This problem is about covering a mixed surface. The target is the transcriptional regulator MntR, and the binder is an 87-residue protein that lays two helices against it. Greasy patches on the target ask for close-fitting nonpolar side chains, while the acids, bases and histidines around them ask for partners of suitable charge or polarity. Structures and outcomes alike are computed estimates; nothing here has been measured in a laboratory.

Target: MSAPNYQRIRSDHASEVAEDYVEAIADAIDRSGQCRAIDLVHHFDVTHATVSNTVGRLQRDGFVLTKPYQPIELTAKGKRLATQSRQRHEIVERFLRKLGISERAAAIDTEGIEHHVSKETLSAMKHVLEHGWPQE

Starting binder: QRRRLIKIIRFLKRFAKRKYRKLLELIDHYHHHHHHHHHHHHHHHHRGGDDYDDEYDEDEEIMFRLFRLVRIARRIAAYLRAKLAAQ

Predicted complex (target, then binder):
Amino acid sequence: MSAPNYQRIRSDHASEVAEDYVEAIADAIDRSGQCRAIDLVHHFDVTHATVSNTVGRLQRDGFVLTKPYQPIELTAKGKRLATQSRQRHEIVERFLRKLGISERAAAIDTEGIEHHVSKETLSAMKHVLEHGWPQE
Amino acid sequence: QRRRLIKIIRFLKRFAKRKYRKLLELIDHYHHHHHHHHHHHHHHHHRGGDDYDDEYDEDEEIMFRLFRLVRIARRIAAYLRAKLAAQ
Repeated sequence: MSAPNYQRIRSDHASEVAEDYVEAIADAIDRSGQCRAIDLVHHFDVTHATVSNTVGRLQRDGFVLTKPYQPIELTAKGKRLATQSRQRHEIVERFLRKLGISERAAAIDTEGIEHHVSKETLSAMKHVLEHGWPQE
Repeated sequence: QRRRLIKIIRFLKRFAKRKYRKLLELIDHYHHHHHHHHHHHHHHHHRGGDDYDDEYDEDEEIMFRLFRLVRIARRIAAYLRAKLAAQ
């Protein structure tokens, strides 16, 4: 594999992680008023070091603000990404449930694939959710 | 609406093929660059800076995510093909 392909694979992964994190941060804030690093450790089942490194990257990229001993905050950029990720999550999850996939399996599969669904595909899924299957 | 389901199936098939190719490429890269670290039992002098162990762990995470993506995409496409055939 060439170095540009390897770097693209890793860059794609970083973007997926950013979406997961801003969504989780937004959810924690909605649920309990704040998000701390420990909330992310528990949510993702990863080490404190992993969370610290990821949040540091998110801050450098302009998605979050963090200060020592303070809750993690979303920037306007982070809030926009979280909103977009939530909307995509809902459409994909509802579509999988409409296929007859169980609630638990749909949630798991949505987390796995949601970051990769194109706008065109989301639009098609949304249309099925609004109008039903062909011949329904 | 049938055309829209076909669109989703096409996306999932192309997506799964693309991700599977990336998975195979990453596995090959992993074998060539990380294999020797497992065969040498060393007391390593890890001193500051970027740690290749962290990059190694992330590559494993990426491989797992790619494998899961391929499986999910193929499964959803199968459900959609079955749904379309029942039309």

At one end of the target site, F95, L99 and W133 form a nonpolar patch, met by binder residues such as L80. Near the other, the target's R10 and H13 sit close to the acids D12, E16 and D20. Between them lie I113 and H116. The starting binder is the first template; each step changes the current template, which is replaced only when a variant is predicted to be better.

## Step 1: Four positions on helix 2

True or false: relative to the template, D59Y, I62L, A73S and I76L together are predicted to favor binding to the target. In the template, binder D59 hydrogen-bonds to target Y6 and forms a salt bridge with R10. I62 packs against R10 and H13, I76 against L96, and A73 only grazes I113.

Result: False; the set is predicted to disfavor binding, and the template stays. The variant's placement is too uncertain to read new contacts. D59Y removes a negative charge beside R10, a plausible cost, though the four effects cannot be separated.

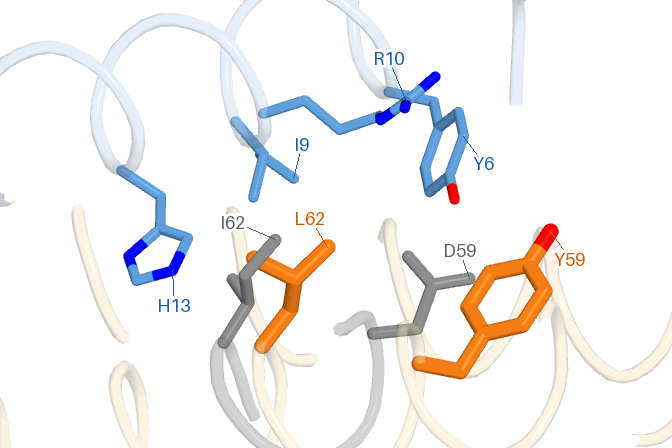
Close-up of D59Y and I62L, with the old side chains gray, the new ones orange, and target residues Y6, I9, R10 and H13 blue. Only one of the repeated predictions is pictured each time, with dashes for its possible hydrogen bonds; the discussion ignores those that don't recur across predictions.

## Step 2: Two basic residues

Imagine a version of the binder that differs from the template only by K19H and R65L. How would its predicted affinity compare? K19, on helix 1, packs against target H116. R65, on helix 2, packs against H13 and forms salt bridges with E16 and D20.

Result: Lower predicted affinity than the template, which is kept. The model offers no reliable pose for the variant. Leucine cannot pair with the two target acids, so the loss of charge at 65 probably contributes; the share due to K19H is unknown.

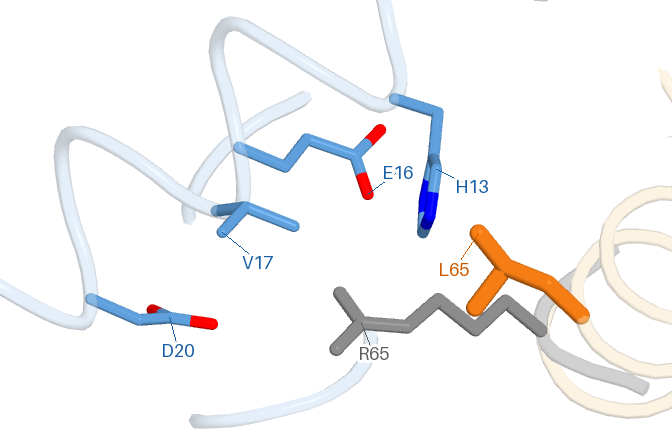
Close-up of R65L with target residues H13, E16, V17 and D20.

## Step 3: R4 and R68

Would the variant with R4F and R68D be expected to outcompete the template? Binder R4 packs against target A124 and H127 and hydrogen-bonds to H127. R68 makes only marginal contact with E111 and G112.

Result: Plausibly not; the two are predicted to be evenly matched, and the template stays. F4 still packs against A124 and H127, but without the hydrogen bond. D68 has no steady target contact, and K7 loses its salt bridge with E120. The retained packing may offset some of the lost polar contacts.

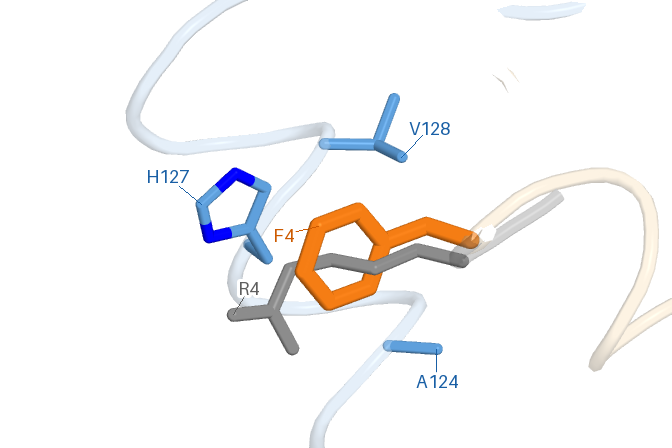
Close-up of R4F with target residues A124, H127 and V128.

## Step 4: The two chain ends

Do the predictions have the binder gripping the target better with Q1M and Q87A? Q1 packs against target H127 and P134, while Q87 lightly touches P134 and Q135.

Result: No, about the same by prediction; the template is unchanged. M1 reaches V128, H131, W133 and P134, yet R2 loses its packing on P134 and A87 touches nothing steadily. The gain at one residue may be balanced by the losses at others.

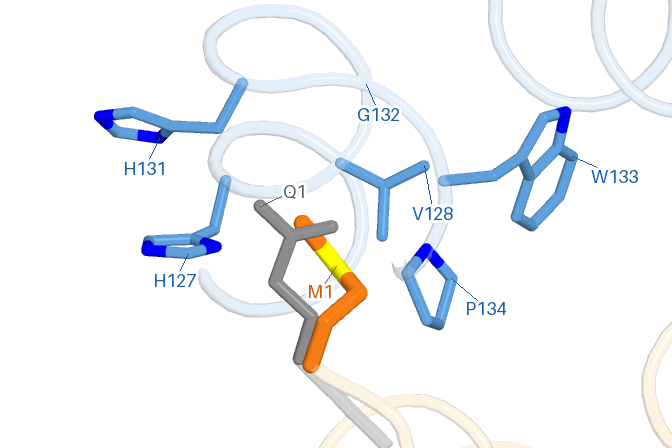
Close-up of Q1M with target residues H127, V128, H131, G132, W133 and P134.

## Step 5: One nonpolar residue on each helix

True or false: relative to the template, L26E with I72Y is predicted to favor binding to the target. L26 packs against target Y6. I72 packs against D109, G112 and I113.

Result: False; the pair is predicted to disfavor binding strongly, so the template remains. No dependable pose shows where the new side chains go. A charged residue replaces a nonpolar one at 26, and a larger aromatic replaces isoleucine at 72; either could disrupt packing, but the step does not say which matters more.

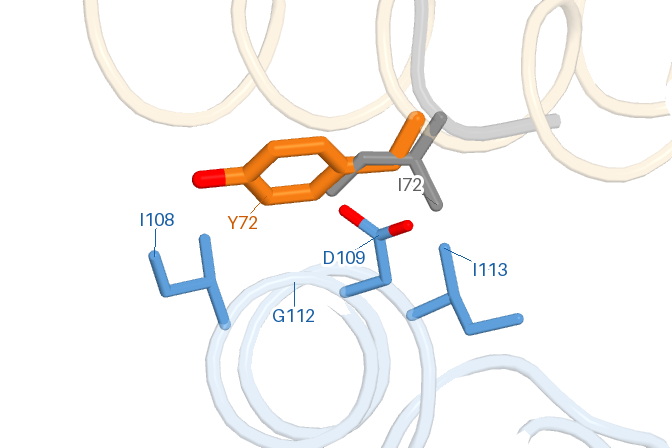
Close-up of I72Y with target residues I108, D109, G112 and I113.

## Step 6: I62 and L80

Imagine a version of the binder that differs from the template only by I62M and L80H. How would its predicted affinity compare? I62 packs against target R10 and H13; L80 packs against the F95, L99 and W133 patch.

Result: Much lower predicted affinity than the template, which stays. The variant's own pose is not trustworthy. Histidine is more polar than leucine and probably suits the greasy patch less well, although I62M may also contribute.

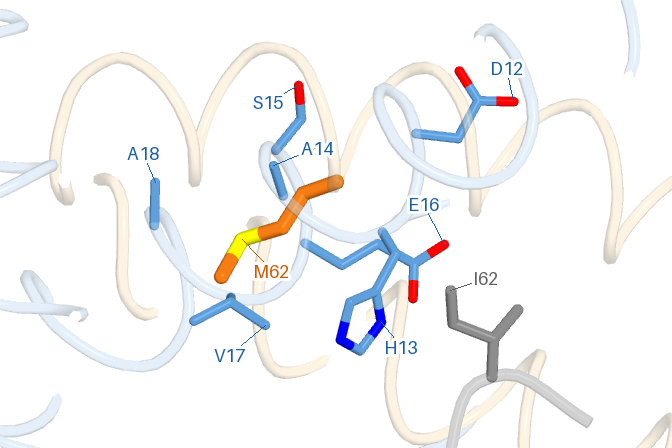
Close-up of I62M, with the variant laid onto the earlier design's pose, and target residues D12, H13, A14, S15, E16, V17 and A18.

## Step 7: Neighbors E25 and L26

Would the variant with E25S and L26R be expected to outcompete the template? E25 packs against target M1, and L26 against Y6.

Result: No, plausibly it would lose; the prediction is worse, and the template is kept. The new contacts cannot be read with confidence. Arginine brings bulk and charge to a position that held a nonpolar side chain, a possible cause, but E25S is not separated from it.

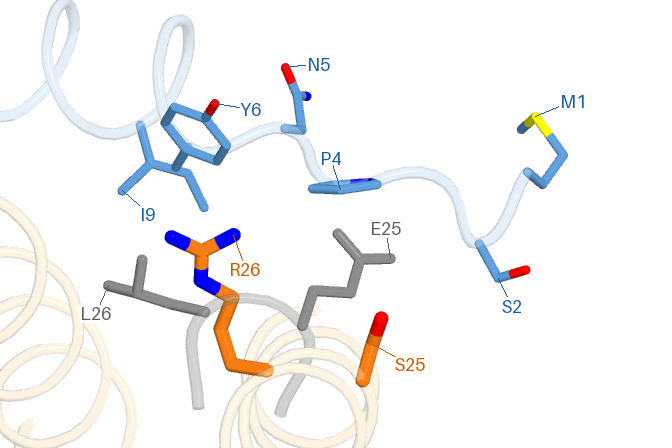
Close-up of E25S and L26R with target residues M1, S2, P4, N5, Y6 and I9.

## Step 8: Four scattered positions

Is stronger binding predicted with Q1I, K7F, I62V and R65K? Q1 packs against target H127 and P134, K7 forms a salt bridge with E120, and I62 packs against R10 and H13. R65 packs against H13 and pairs with E16 and D20.

Result: No, worse by prediction, and the template stays. Again the pose is too uncertain for a contact comparison. K7F removes the positive charge facing E120, which may hurt; R65K keeps its charge, so charge loss cannot explain that position here.

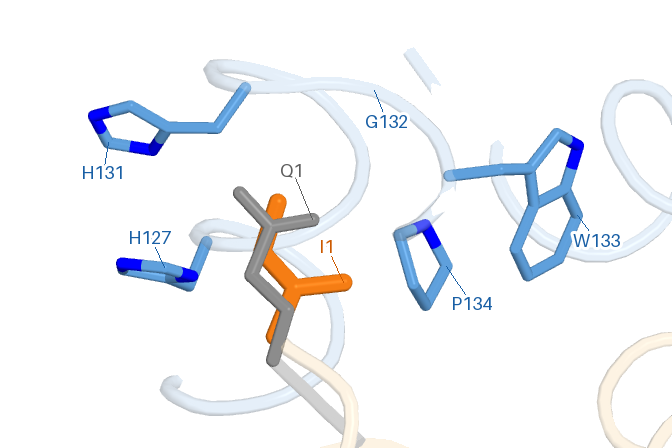
Close-up of Q1I with target residues H127, H131, G132, W133 and P134.

## Step 9: K22 and L26

True or false: relative to the template, K22D with L26A is predicted to favor binding to the target. K22 packs against target I9 and forms a salt bridge with D12. L26 packs against Y6.

Result: True; the pair is predicted to favor binding by a large margin and becomes the new template. D22 pairs with target R8 and still packs against I9, despite lying near the like-charged D12. A26 barely meets Y6. Binder K19 turns from H116 to a salt bridge with D12, and E61 now packs against H13. The new charge pairs may help, but the two substitutions are not separated.

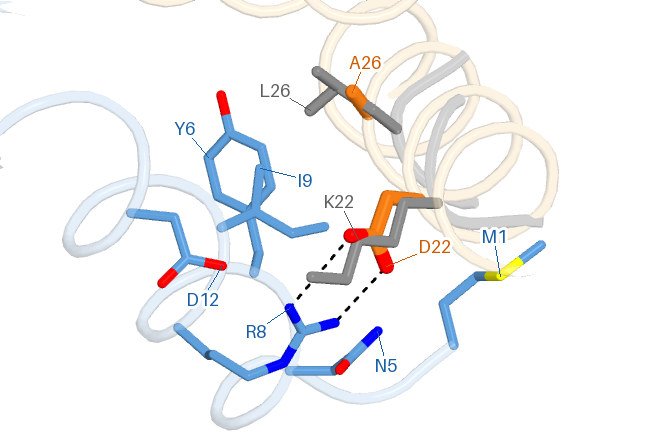
Close-up of K22D and L26A with target residues M1, N5, Y6, R8, I9 and D12.

## Step 10: Four changes across both helices

Imagine a version of the binder that differs from the template only by I8M, A26R, E58D and A73S. How would its predicted affinity compare? I8 packs against target F95, T121, A124 and M125. A26 and A73 barely touch Y6 and I113, respectively. E58 pairs with R10 and packs against H13.

Result: Lower predicted affinity than the template, which remains. M8 keeps all four of its contacts, and R26 gains packing on Y6. D58 keeps the salt bridge but loses H13, while K7 loses its pairing with E120. The shorter acid at 58 may explain the lost packing there, not necessarily the whole decline.

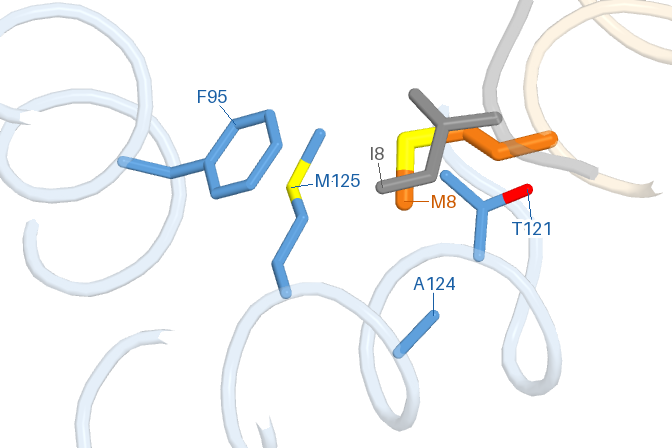
Close-up of I8M with target residues F95, T121, A124 and M125.

## Step 11: The first residue and three on helix 2

Would the variant with Q1M, L69S, Y79F and L80Y be expected to outcompete the template? Q1 lightly touches target H127 and P134. L69 packs against I113 and H116, Y79 against L99 and I101, and L80 against F95, L99 and W133.

Result: No, plausibly it would lose; it is predicted to be worse, and the template stays. M1 packs on H127 and P134, and Y80 keeps its three contacts. S69 exchanges nonpolar packing for a hydrogen bond to G112's backbone, and F79 loses I101. K19 pairs with E16 instead of D12. Reduced nonpolar contact may outweigh these gains.

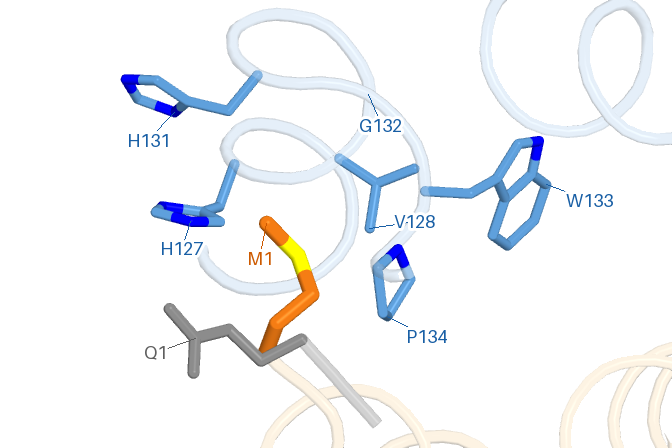
Close-up of Q1M with target residues H127, V128, H131, G132, W133 and P134.

## Step 12: F11, E55, E61 and L69

Is the binder predicted to hold the target better with F11Y, E55Q, E61D and L69A? F11 packs against target V117 and T121, E61 against H13, and L69 against I113 and H116. E55 has no steady target contact.

Result: Yes, better by prediction; all four carry forward in the new template. Y11 hydrogen-bonds to H116's backbone and packs against S118 and T121. D61 hydrogen-bonds to H13, while A69 only brushes its neighbors. The added polar contacts plausibly help, though E58 and R65 lose packing on H13 and no single substitution earns the credit.

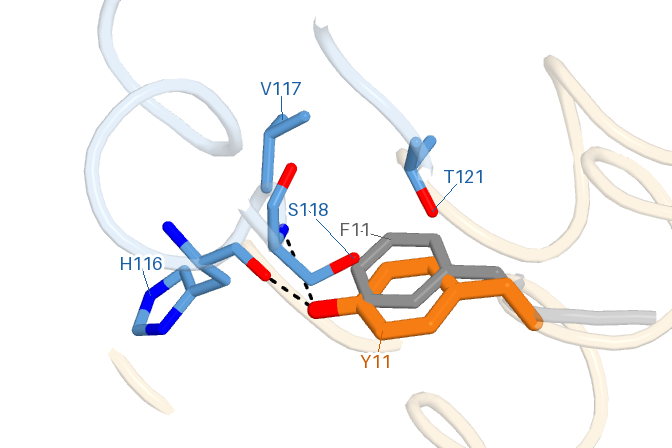
Close-up of F11Y with target residues H116, V117, S118 and T121.

## Step 13: L66 and A69

True or false: relative to the template, L66E with A69E is predicted to favor binding to the target. L66 barely touches target I9; A69 lightly touches G112, I113 and H116.

Result: False; the pair is predicted to disfavor binding, and the template is kept. E69 gains a hydrogen bond and packing with H116 but sits near E16, while E66 still only grazes I9. Repulsion between like charges at E69 and E16 may offset the new contact.

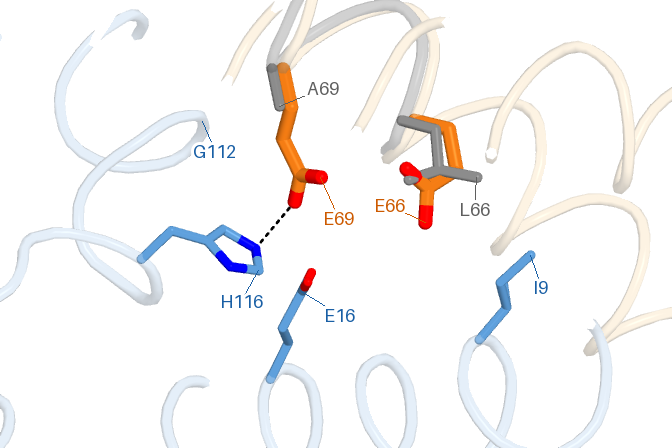
Close-up of L66E and A69E with target residues I9, E16, G112 and H116.

## Step 14: D54 and Y79 on helix 2

Imagine a version of the binder that differs from the template only by D54F and Y79G. How would its predicted affinity compare? D54 hydrogen-bonds to target N53, and Y79 packs against I101.

Result: Comparable predicted affinity, so the template stays. F54 packs against T50 and N53 in place of the hydrogen bond; G79 barely touches L99. Binder E58 gains a salt bridge with target R57. New contacts near 54 may compensate for the lost side chain at 79.

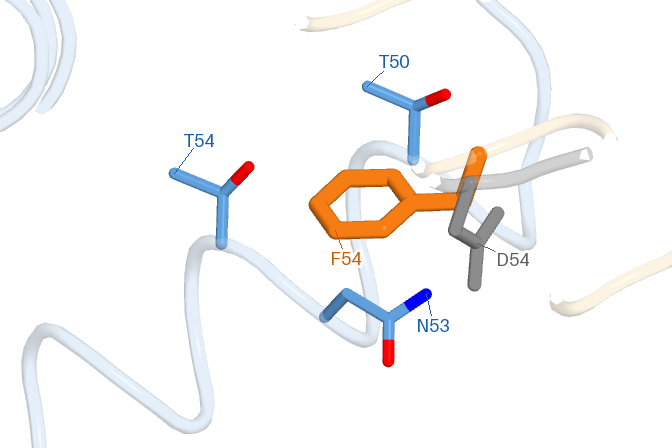
Close-up of D54F with target residues T50, N53 and T54.

## Step 15: Four residues near H13 and N5

Would the variant with E25L, D61I, I62A and R65F be expected to outcompete the template? E25 packs against target N5 and I9. D61 hydrogen-bonds to and packs against H13, I62 packs against R10 and H13, and R65 pairs with E16 and D20.

Result: No, plausibly it would lose, and by a wide predicted margin; the template remains. L25 keeps its packing, but I61 and A62 barely touch H13. F65 packs against H13 without the two salt bridges. Losing polar and charged partners together is a likely contributor.

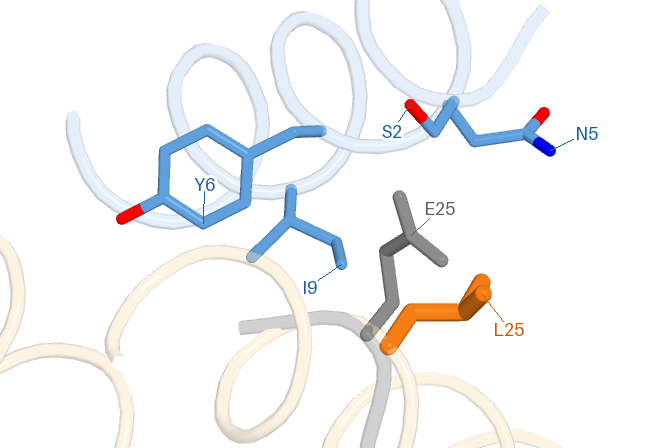
Close-up of E25L with target residues S2, N5, Y6 and I9.

## Step 16: R65 and I72

Do the predictions favor the binder carrying R65Q and I72L? R65 pairs with target E16 and D20; I72 packs against D109, G112 and I113.

Result: No, worse by prediction, and the template stays. L72 preserves all three contacts, whereas Q65 has no steady one. R68 gains a hydrogen bond to I108's backbone. The neutral side chain at 65 cannot replace the salt bridges, which probably matters.

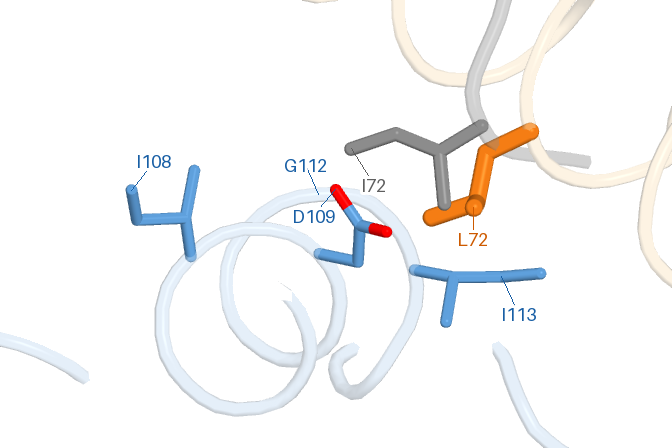
Close-up of I72L with target residues I108, D109, G112 and I113.

## Step 17: Two aromatics on helix 1

True or false: relative to the template, F15L with Y30F is predicted to favor binding to the target. F15 packs against target I113 and H116. Y30 has no steady target contact.

Result: True; the pair is predicted to favor binding and becomes the new template. L15 retains H116 but loses I113, and F30 still makes no steady contact. The listed contacts do not explain the improvement.

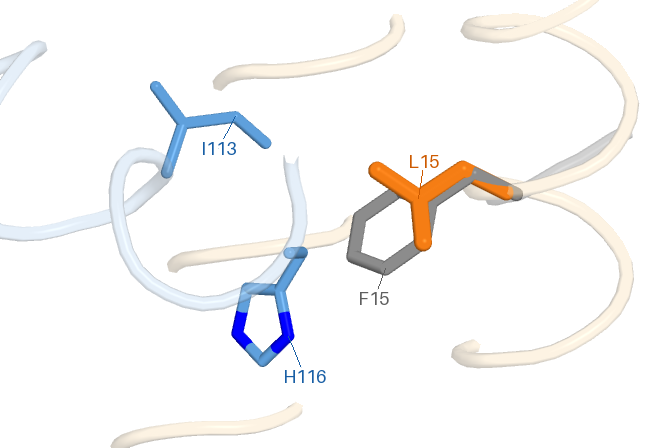
Close-up of F15L with target residues I113 and H116.

## Step 18: K7 and Y11

Imagine a version of the binder that differs from the template only by K7R and Y11H. How would its predicted affinity compare? K7 packs against and pairs with target E120. Y11 hydrogen-bonds to H116's backbone and packs against S118 and T121.

Result: Comparable predicted affinity; the template is unchanged. R7 keeps the salt bridge, and H11 keeps all of Y11's contacts. Preserved charge and polarity probably account for the similarity.

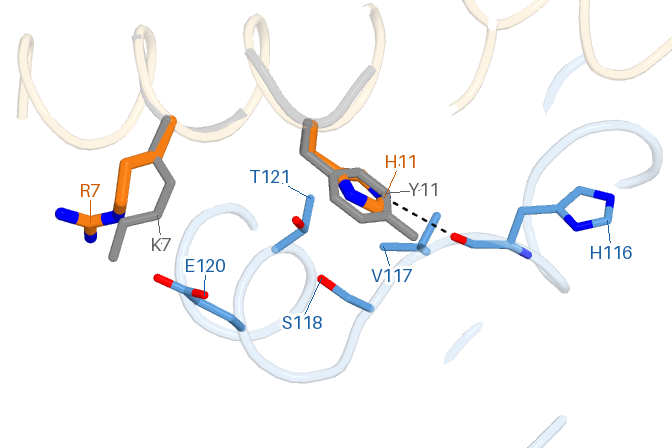
Close-up of K7R and Y11H with target residues H116, V117, S118, E120 and T121.

## What this target wants

The best design is the template from step 17, carrying F11Y, F15L, K22D, L26A, Y30F, E55Q, E61D and L69A. It is predicted to bind far better than the starting binder.

Final binder: QRRRLIKIIRYLKRLAKRKYRDLLEAIDHFHHHHHHHHHHHHHHHHRGGDDYDDQYDEDEDIMFRLFRAVRIARRIAAYLRAKLAAQ

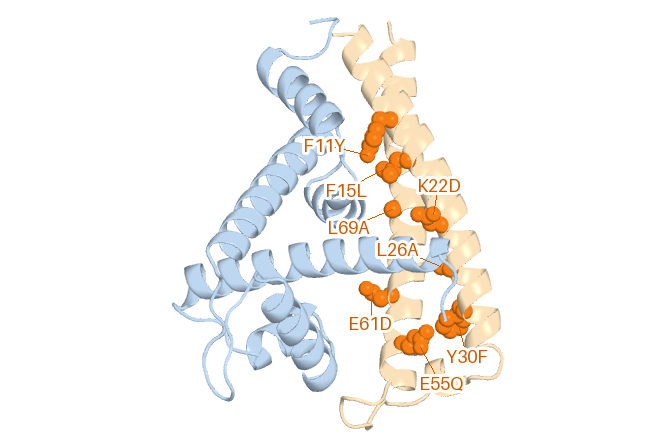
The whole final complex, with the target pale blue, the binder pale orange, and side chains that differ from the start shown as orange spheres.

The predictions favor nonpolar side chains at binder positions 8, 72, 76 and 80, which cover the target's greasy surfaces. Leucine at 80 is the safest choice seen: histidine and tyrosine both appear in weaker variants. Isoleucine at 62 and 72 also outlasts every tested replacement, though always in combined changes.

Around these contacts, charge matters. Arginine at 65 faces E16 and D20, and every set that replaces it is predicted to be worse, even one with lysine. A basic residue at 7 suits E120. Acids at 22, 58, 59 and 61 serve R8, R10, Y6 and H13. At 11, tyrosine or histidine can combine a polar contact with packing.

Small alanines at 26 and 69 belong to improved designs, while the charged replacements tried there appear only in weaker ones. The predictions therefore advise against adding charge at those two positions, or stripping it from 65. Because substitutions were always tried together, these are preferences to test one at a time, not settled rules.